# Nanobody substitutions against a Lar family protein

The target was a Lar family restriction alleviation protein from Betaproteobacteria.

Target sequence: MLNSRPYQSKPSTNDSEPQPCPKCGSKPEVTKAGSNRCWVQCSKFGKNGNCSAISQQGTTKKEAIVLWNKLK

Starting nanobody, numbered sequentially: QVQLVESGGGVVQPGRSLRLSCAASGFTISSHNMGWYRQAPGKQRELVAYIFSDDDDTRYADSVKGRFTISRDNSKNTMYLQMNSLKPEDTAVYYCARLEPYYVHVSYWGQGTQVTVSS

Predicted structure:
């Protein structure tokens, strides 16, 4: 599910579609380091006009997306 | 209670180095993701660097990559920012921050330490 869609009627621990950045609304980026470290960060993380939204790390993409979707 | 105290700021010429320290109390520094932020006059506070709690993985703002290094010494409960090749645009008050799980806004800031880079 793309991050441009409106908020659904209730939050869920969705593991396949990262929400838009809860701080600034920009697109999320799923990131990996090596084979077992994944997280999601705002596409504006560390850039001009920057956003600092970033999830805790998970061991899989699914876990990282769940952690990101819990952010508020 | 949680306290974060920055030190190591000062006035330096361009091209020089400084090392900032953030002494933490009231919690174990390795138990949280931590960050350095800075605020220049007339600007919003911006991220400089993050360090993850579990594996010392790090992230940097594009403007400081290759020049700044975040690290921590868990035995001293202290986080560091090594700042090399300083430029006038690095002039700011530097703050350490503790990140909370599940929140995108920082709830715990230090008081800040001034860094001034000028001839």
């Amino acid at each position: 599910m793309l991050n441009s869609r409106p908020y659904q009627s209730k939050p869920s621990t969705n593991d396949s579609e990262p929400q838009p950045c809860p701080k600034c609304g920009s697109k999320p980026e799923v990131t990996k380091a090596g084979s077992n470290r994944c997280w999601v960060q705002c596409s504006k993380f560390g850039k001009n006009g920057n956003c600092s939204a970033i999830s805790q790390q998970g061991t899989t993409k699914k876990e990282a997306i769940v952690l990101w979707n819990k952010l508020k | 209670q949680v306290q974060l105290v920055e030190s190591g700021g000062g006035v330096v010429q361009p091209g020089r180095s400084l090392r900032l320290s953030c002494a933490a109390s009231g919690f174990t520094i390795s138990s949280h993701n931590m960050g350095w932020y800075r605020q220049a006059p007339g600007k919003q506070r911006e991220l400089v660097a993050y360090i993850f709690s579990d594996d010392d993985d790090t992230r940097y703002a594009d403007s400081v990559k290759g020049r700044f290094t975040i690290s921590r010494d868990n035995s001293k409960n202290t986080m560091y920012l090594q700042m090399n090749s300083l430029k006038p645009e690095d002039t700011a008050v530097y703050y350490c921050a503790r990140l909370e799980p599940y929140y995108v806004h920082v709830s715990y800031w230090g008081q800040g330490t001034q860094v001034t880079v000028s001839s």

All structures and binding effects described here were computed, and none was measured.

## Trial 1: F52L

Phe52, in the binder's CDR2, rested against target Ile54 and Gln57. With F52L, the modelled interaction got weaker. The variant could not be placed confidently on the target; leucine may have lacked the broad face of the ring.

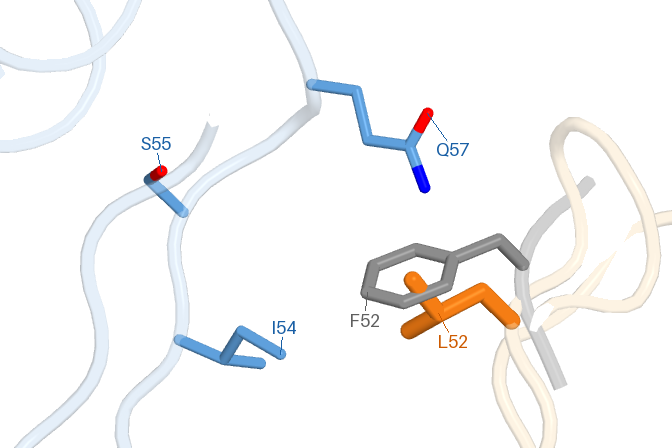
F52L beside target Ile54, Ser55 and Gln57, with the old side chain gray, the new one orange and target residues blue. Only one of the repeated predictions is pictured each time, with dashes for its possible hydrogen bonds; the description keeps to bonds found in a majority of the models.

## Trial 2: F52I

F52I put a β-branched side chain in place of the same ring, next to target Ile54 and Gln57. The predicted effect was strongly negative. No reliable binding geometry emerged, suggesting that hydrophobicity alone could not replace phenylalanine's shape.

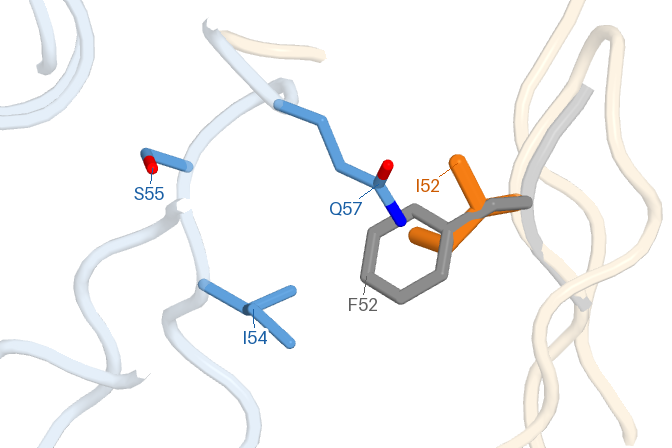
F52I overlaid on the incumbent's pose, with target Ile54, Ser55 and Gln57.

## Trial 3: V104S

V104S replaced a CDR3 valine that touched target Lys23, Ala53 and Leu71 and hydrogen-bonded to Lys72, backbone to backbone. It was predicted to diminish binding sharply. The complex was too uncertain to interpret, but small, polar serine probably suited these neighbors' hydrocarbon surfaces poorly.

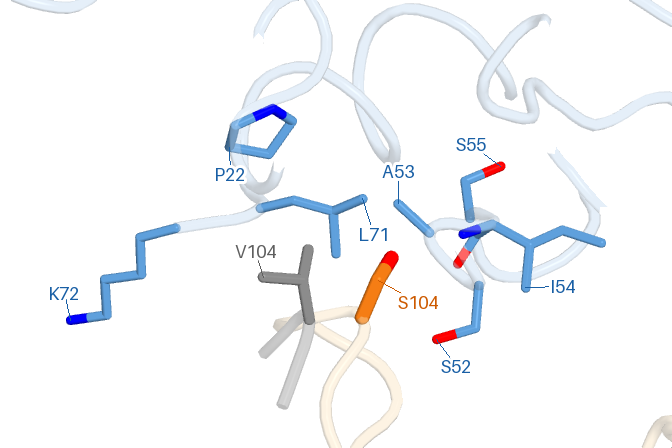
V104S overlaid on the incumbent's pose, near target Ala53, Leu71 and Lys72.

## Trial 4: D55G

D55G removed a CDR2 side chain that lay against target Arg37 in a salt bridge. The substitution was computed to be highly favorable, and the variant became the incumbent. Gly55 made no lasting contact, but binder Asp57 now touched target Trp39 and hydrogen-bonded to target Gln57, while binder Val104 lost target Ala53. Glycine's backbone freedom may have let the loop settle better, outweighing the salt bridge.

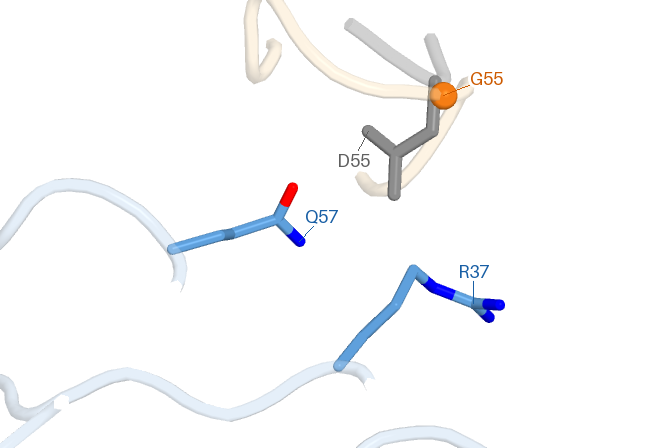
D55G with target Arg37 and Gln57.

## Trial 5: F52S

In the new incumbent, binder Phe52 contacted target Trp39, Ile54 and Gln57. F52S made the modelled interaction much weaker. No dependable pose was found; serine was presumably too small and polar to cover that patch.

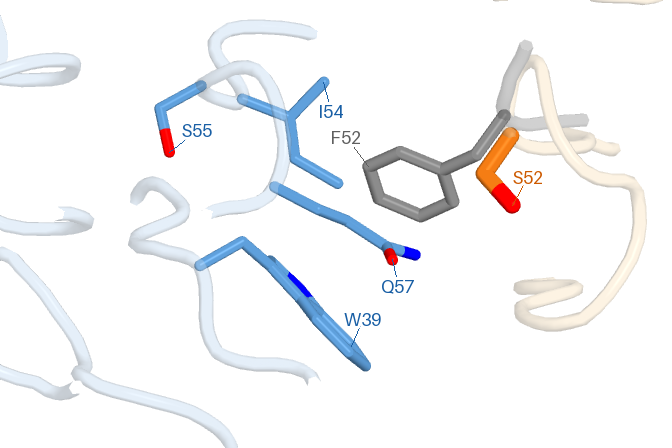
F52S with target Trp39, Ile54 and Gln57.

## Trial 6: P101L

P101L replaced the CDR3 proline lying against target Gln56. Its predicted effect was negative. Leucine kept that contact, but binder Asp57 lost target Trp39, and binder Asp62 lost its salt bridge to target Lys47. Proline's rigidity may have helped position the wider interface.

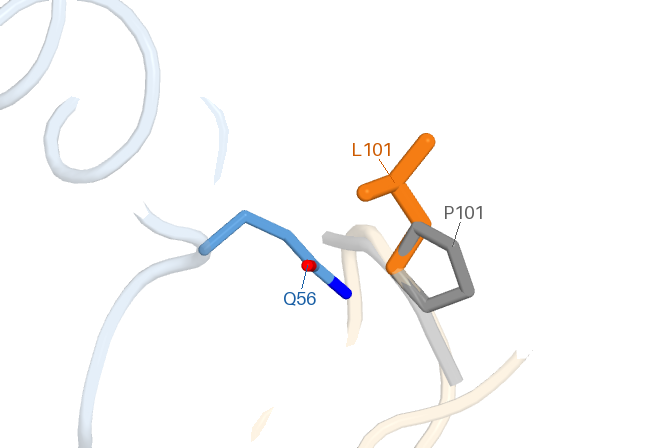
P101L beside target Gln56.

## Trial 7: Y102F

Y102F removed the hydroxyl from a CDR3 tyrosine that touched target Leu67 and Lys70 and shared a backbone hydrogen bond with Lys72. Predicted binding was essentially unchanged, so the incumbent stayed. Phenylalanine preserved those contacts, and binder Tyr103 gained contact with target Lys72. The hydroxyl appeared dispensable.

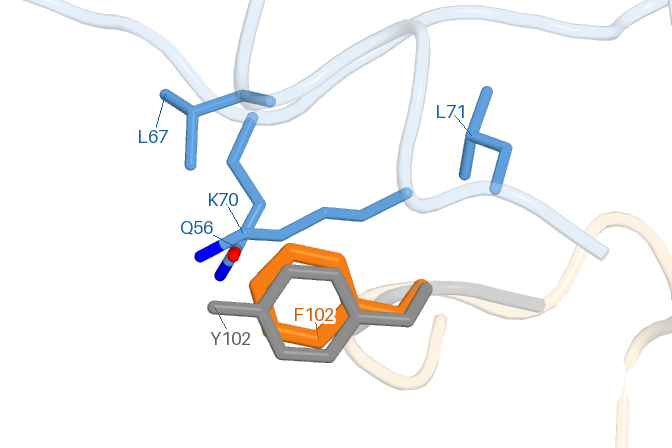
Y102F near target Leu67 and Lys70.

## Trial 8: V104G

Binder Val104 sat among target Pro22, Lys23, Leu71 and Lys72, bonded to the backbone of the last. Deleting its side chain with V104G was computed to be very unfavorable. The binder's placement became uncertain. Glycine probably left a gap and loosened the loop.

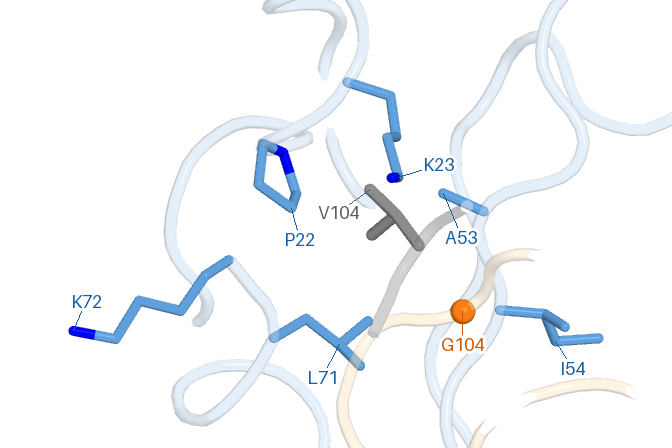
V104G among target Pro22, Lys23, Leu71 and Lys72.

## Trial 9: N33T and F52S

N33T changed a CDR1 residue that grazed target Ser55 and Gln56, while F52S removed the ring against target Trp39, Ile54 and Gln57. Together they were predicted to diminish binding greatly, and no trustworthy complex resulted. F52S alone had behaved similarly, so it could account for the loss; the effect of N33T remained unknown.

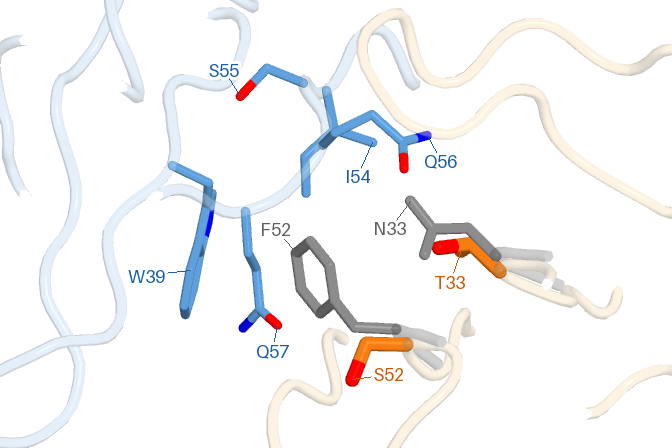
N33T and F52S overlaid on the incumbent's pose, with target Trp39 and Ile54 through Gln57.

## Trial 10: Y102R and Y103F

Y102R replaced the binder's ring against target Leu67 and Lys70, and Y103F altered a neighbor that only brushed target Leu71 and Lys72. The predicted effect was neutral, and neither was kept. Arg102 lost the ring's contacts but retained the backbone bond to target Lys72, while Phe103 remained peripheral. The main chain seemed to matter more here than the side chains.

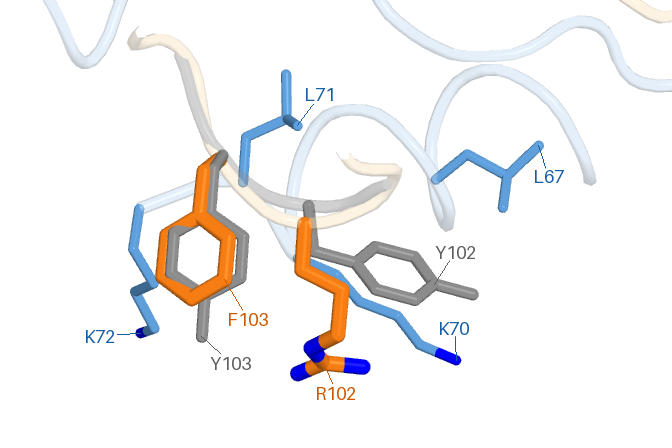
Y102R and Y103F with target Leu67, Lys70, Leu71 and Lys72.

## Trial 11: D54L

Asp54 in the binder's CDR2 made only glancing contact with target Gln57. D54L was predicted to boost binding and was carried forward. Leu54 lay against that glutamine and formed a backbone hydrogen bond to it. Closer packing, and perhaps less charge in an acidic loop, may have helped.

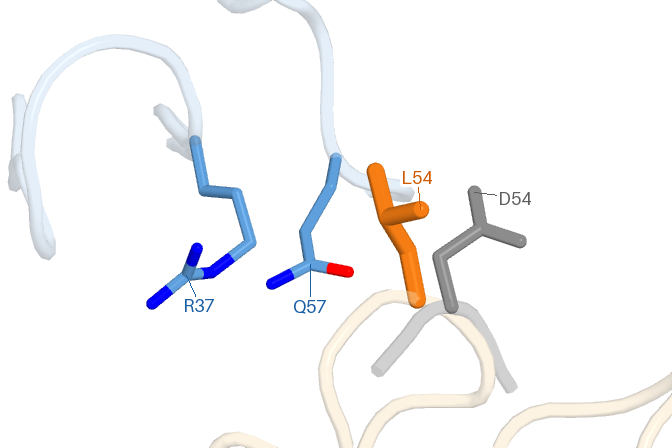
D54L with target Arg37 and Gln57.

## Trial 12: F52W

F52W enlarged the binder's ring facing target Trp39, Ile54 and Gln57. The modelled interaction got far weaker. Tryptophan kept these neighbors and added a hydrogen bond to the backbone of target Ser55. However, binder Leu54 lost its hold on target Gln57, and binder Asp57 left target Trp39. The extra bulk probably displaced the surrounding loop.

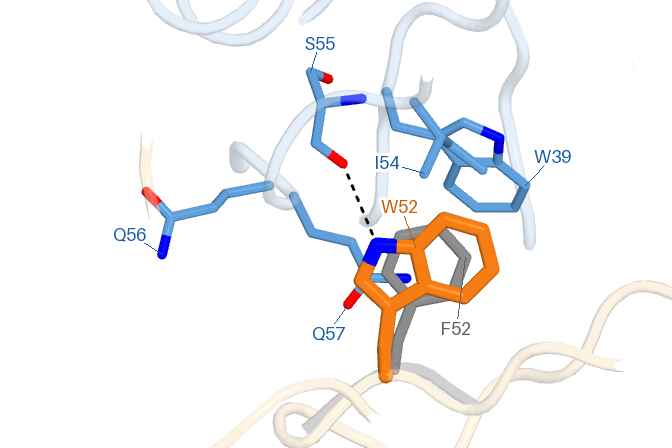
F52W with target Trp39, Ile54, Ser55 and Gln57.

## Trial 13: L54Y and E100R

L54Y replaced the binder's leucine against target Gln57, and E100R reversed a CDR3 charge at the edge of target Gln56. The pair was computed to be unfavorable. Tyr54 kept the backbone bond to target Gln57 but leaned on target Arg37 instead, and Arg100 found no stable partner. Either the shifted packing or the charge reversal could have been responsible.

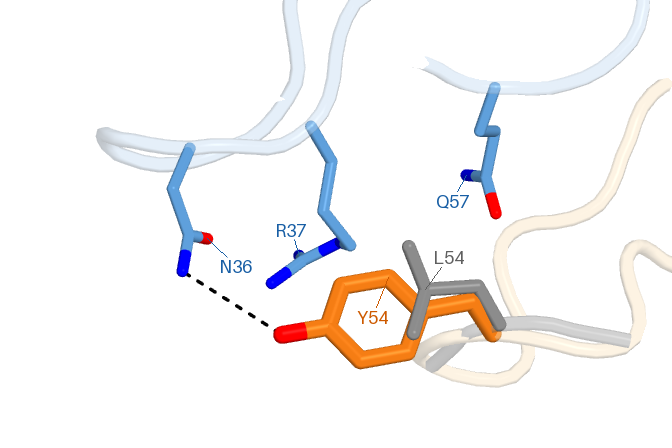
L54Y with target Asn36, Arg37 and Gln57.

## Trial 14: V104A

V104A trimmed the binder's valine, which touched target Lys23 and Leu71 and bonded to the Lys72 backbone. The predicted effect was negative. Alanine kept the bond and the Lys23 contact but no longer reached Leu71; the salt bridge from binder Asp62 to target Lys47 also disappeared. Partial nonpolar contact may explain why the penalty was milder than with serine or glycine.

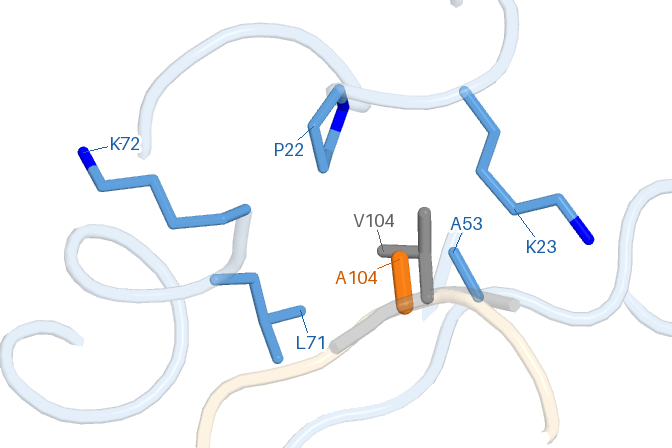
V104A near target Lys23, Leu71 and Lys72.

## Trial 15: I29F and L99I

I29F in CDR1 and L99I in CDR3 changed residues with no persistent target contact. The modelled interaction got stronger, and both entered the incumbent. Neither new residue engaged the target. Binder Asp56 gained packing and a salt bridge with target Arg37, and binder Val104 reached target Pro22, while binder Leu54 lost its contacts with target Gln57. Indirect loop reshaping was plausible, but neither substitution could be credited alone.

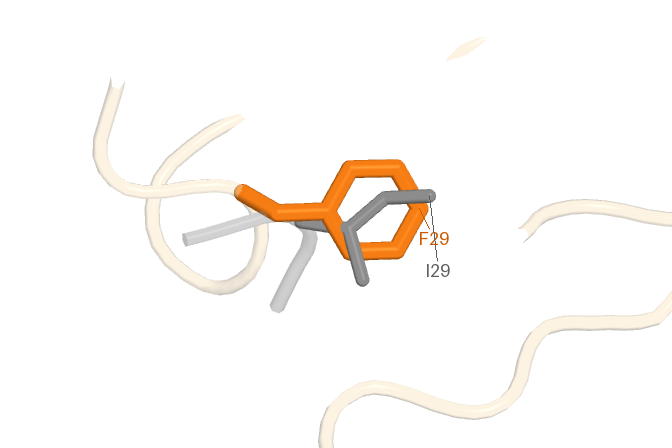
I29F, with no target residue close enough to draw.

## Trial 16: Y50V and F52I

Y50V and F52I replaced two CDR2 rings: Tyr50 against target Phe45 and Ile54, and Phe52 against target Trp39, Ile54 and Gln57. The combination was predicted to diminish binding severely. Val50 reached only Phe45, whereas Ile52 kept its neighbors. Binder Ser53 gained a hydrogen bond to target Gln56, but binder Asp56 lost target Arg37, and binder Val104 lost its backbone bond to target Lys72. The smaller side chains may have changed how the whole nanobody sat.

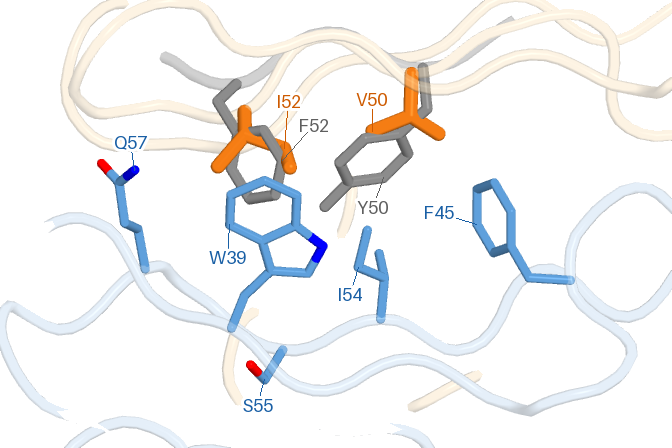
Y50V and F52I with target Trp39, Phe45, Ile54 and Gln57.

## Trial 17: Y102D

Y102D put an acid where the binder's tyrosine touched target Lys70 and bonded to the Lys72 backbone. The modelled interaction stayed about as strong, and the incumbent was retained. Asp102 kept only the backbone bond, and binder Val104 lost target Pro22. As with phenylalanine and arginine, the tolerance suggested a main-chain role.

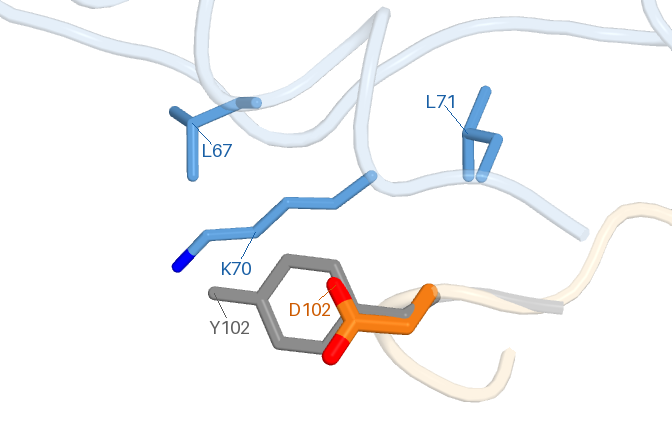
Y102D with target Leu67, Lys70 and Leu71.

## The resulting design

The best design carried I29F, D54L, D55G and L99I, and its predicted binding was far stronger than that of the starting nanobody.

Final sequence: QVQLVESGGGVVQPGRSLRLSCAASGFTFSSHNMGWYRQAPGKQRELVAYIFSLGDDTRYADSVKGRFTISRDNSKNTMYLQMNSLKPEDTAVYYCARIEPYYVHVSYWGQGTQVTVSS

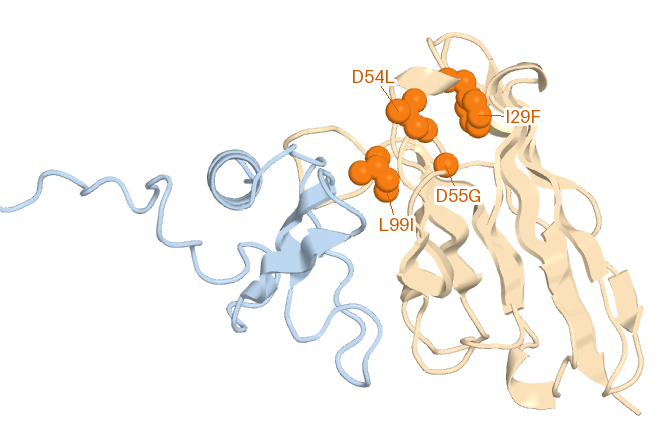
The final complex, with the target pale blue, the binder pale orange and side chains differing from the start as orange spheres.

## What the predictions favored

The predictions favored phenylalanine at binder position 52, against target Trp39, Ile54 and Gln57, and valine at 104, against target Pro22, Lys23, Leu71 and Lys72. Binder Tyr50 covered target Phe45 and Ile54, though it was never varied alone. Binder positions 102 and 104 both bonded to the backbone of target Lys72, and 102 accepted aromatic, basic or acidic side chains.

In CDR2, leucine at 54 and glycine at 55 were preferred to aspartate, while the acids at 56 and 57 paired with target Arg37. Proline was preferred to leucine at binder position 101, and Phe29 with Ile99 appeared to help indirectly. Binder Tyr37, Leu47, Arg59 and Asp62 extended the interface across target Gln41, Phe45, Gly46 and Ser52, but went untested.

The predictions argued against aliphatic, small polar or bulkier replacements for binder Phe52, and against smaller side chains in place of binder Val104.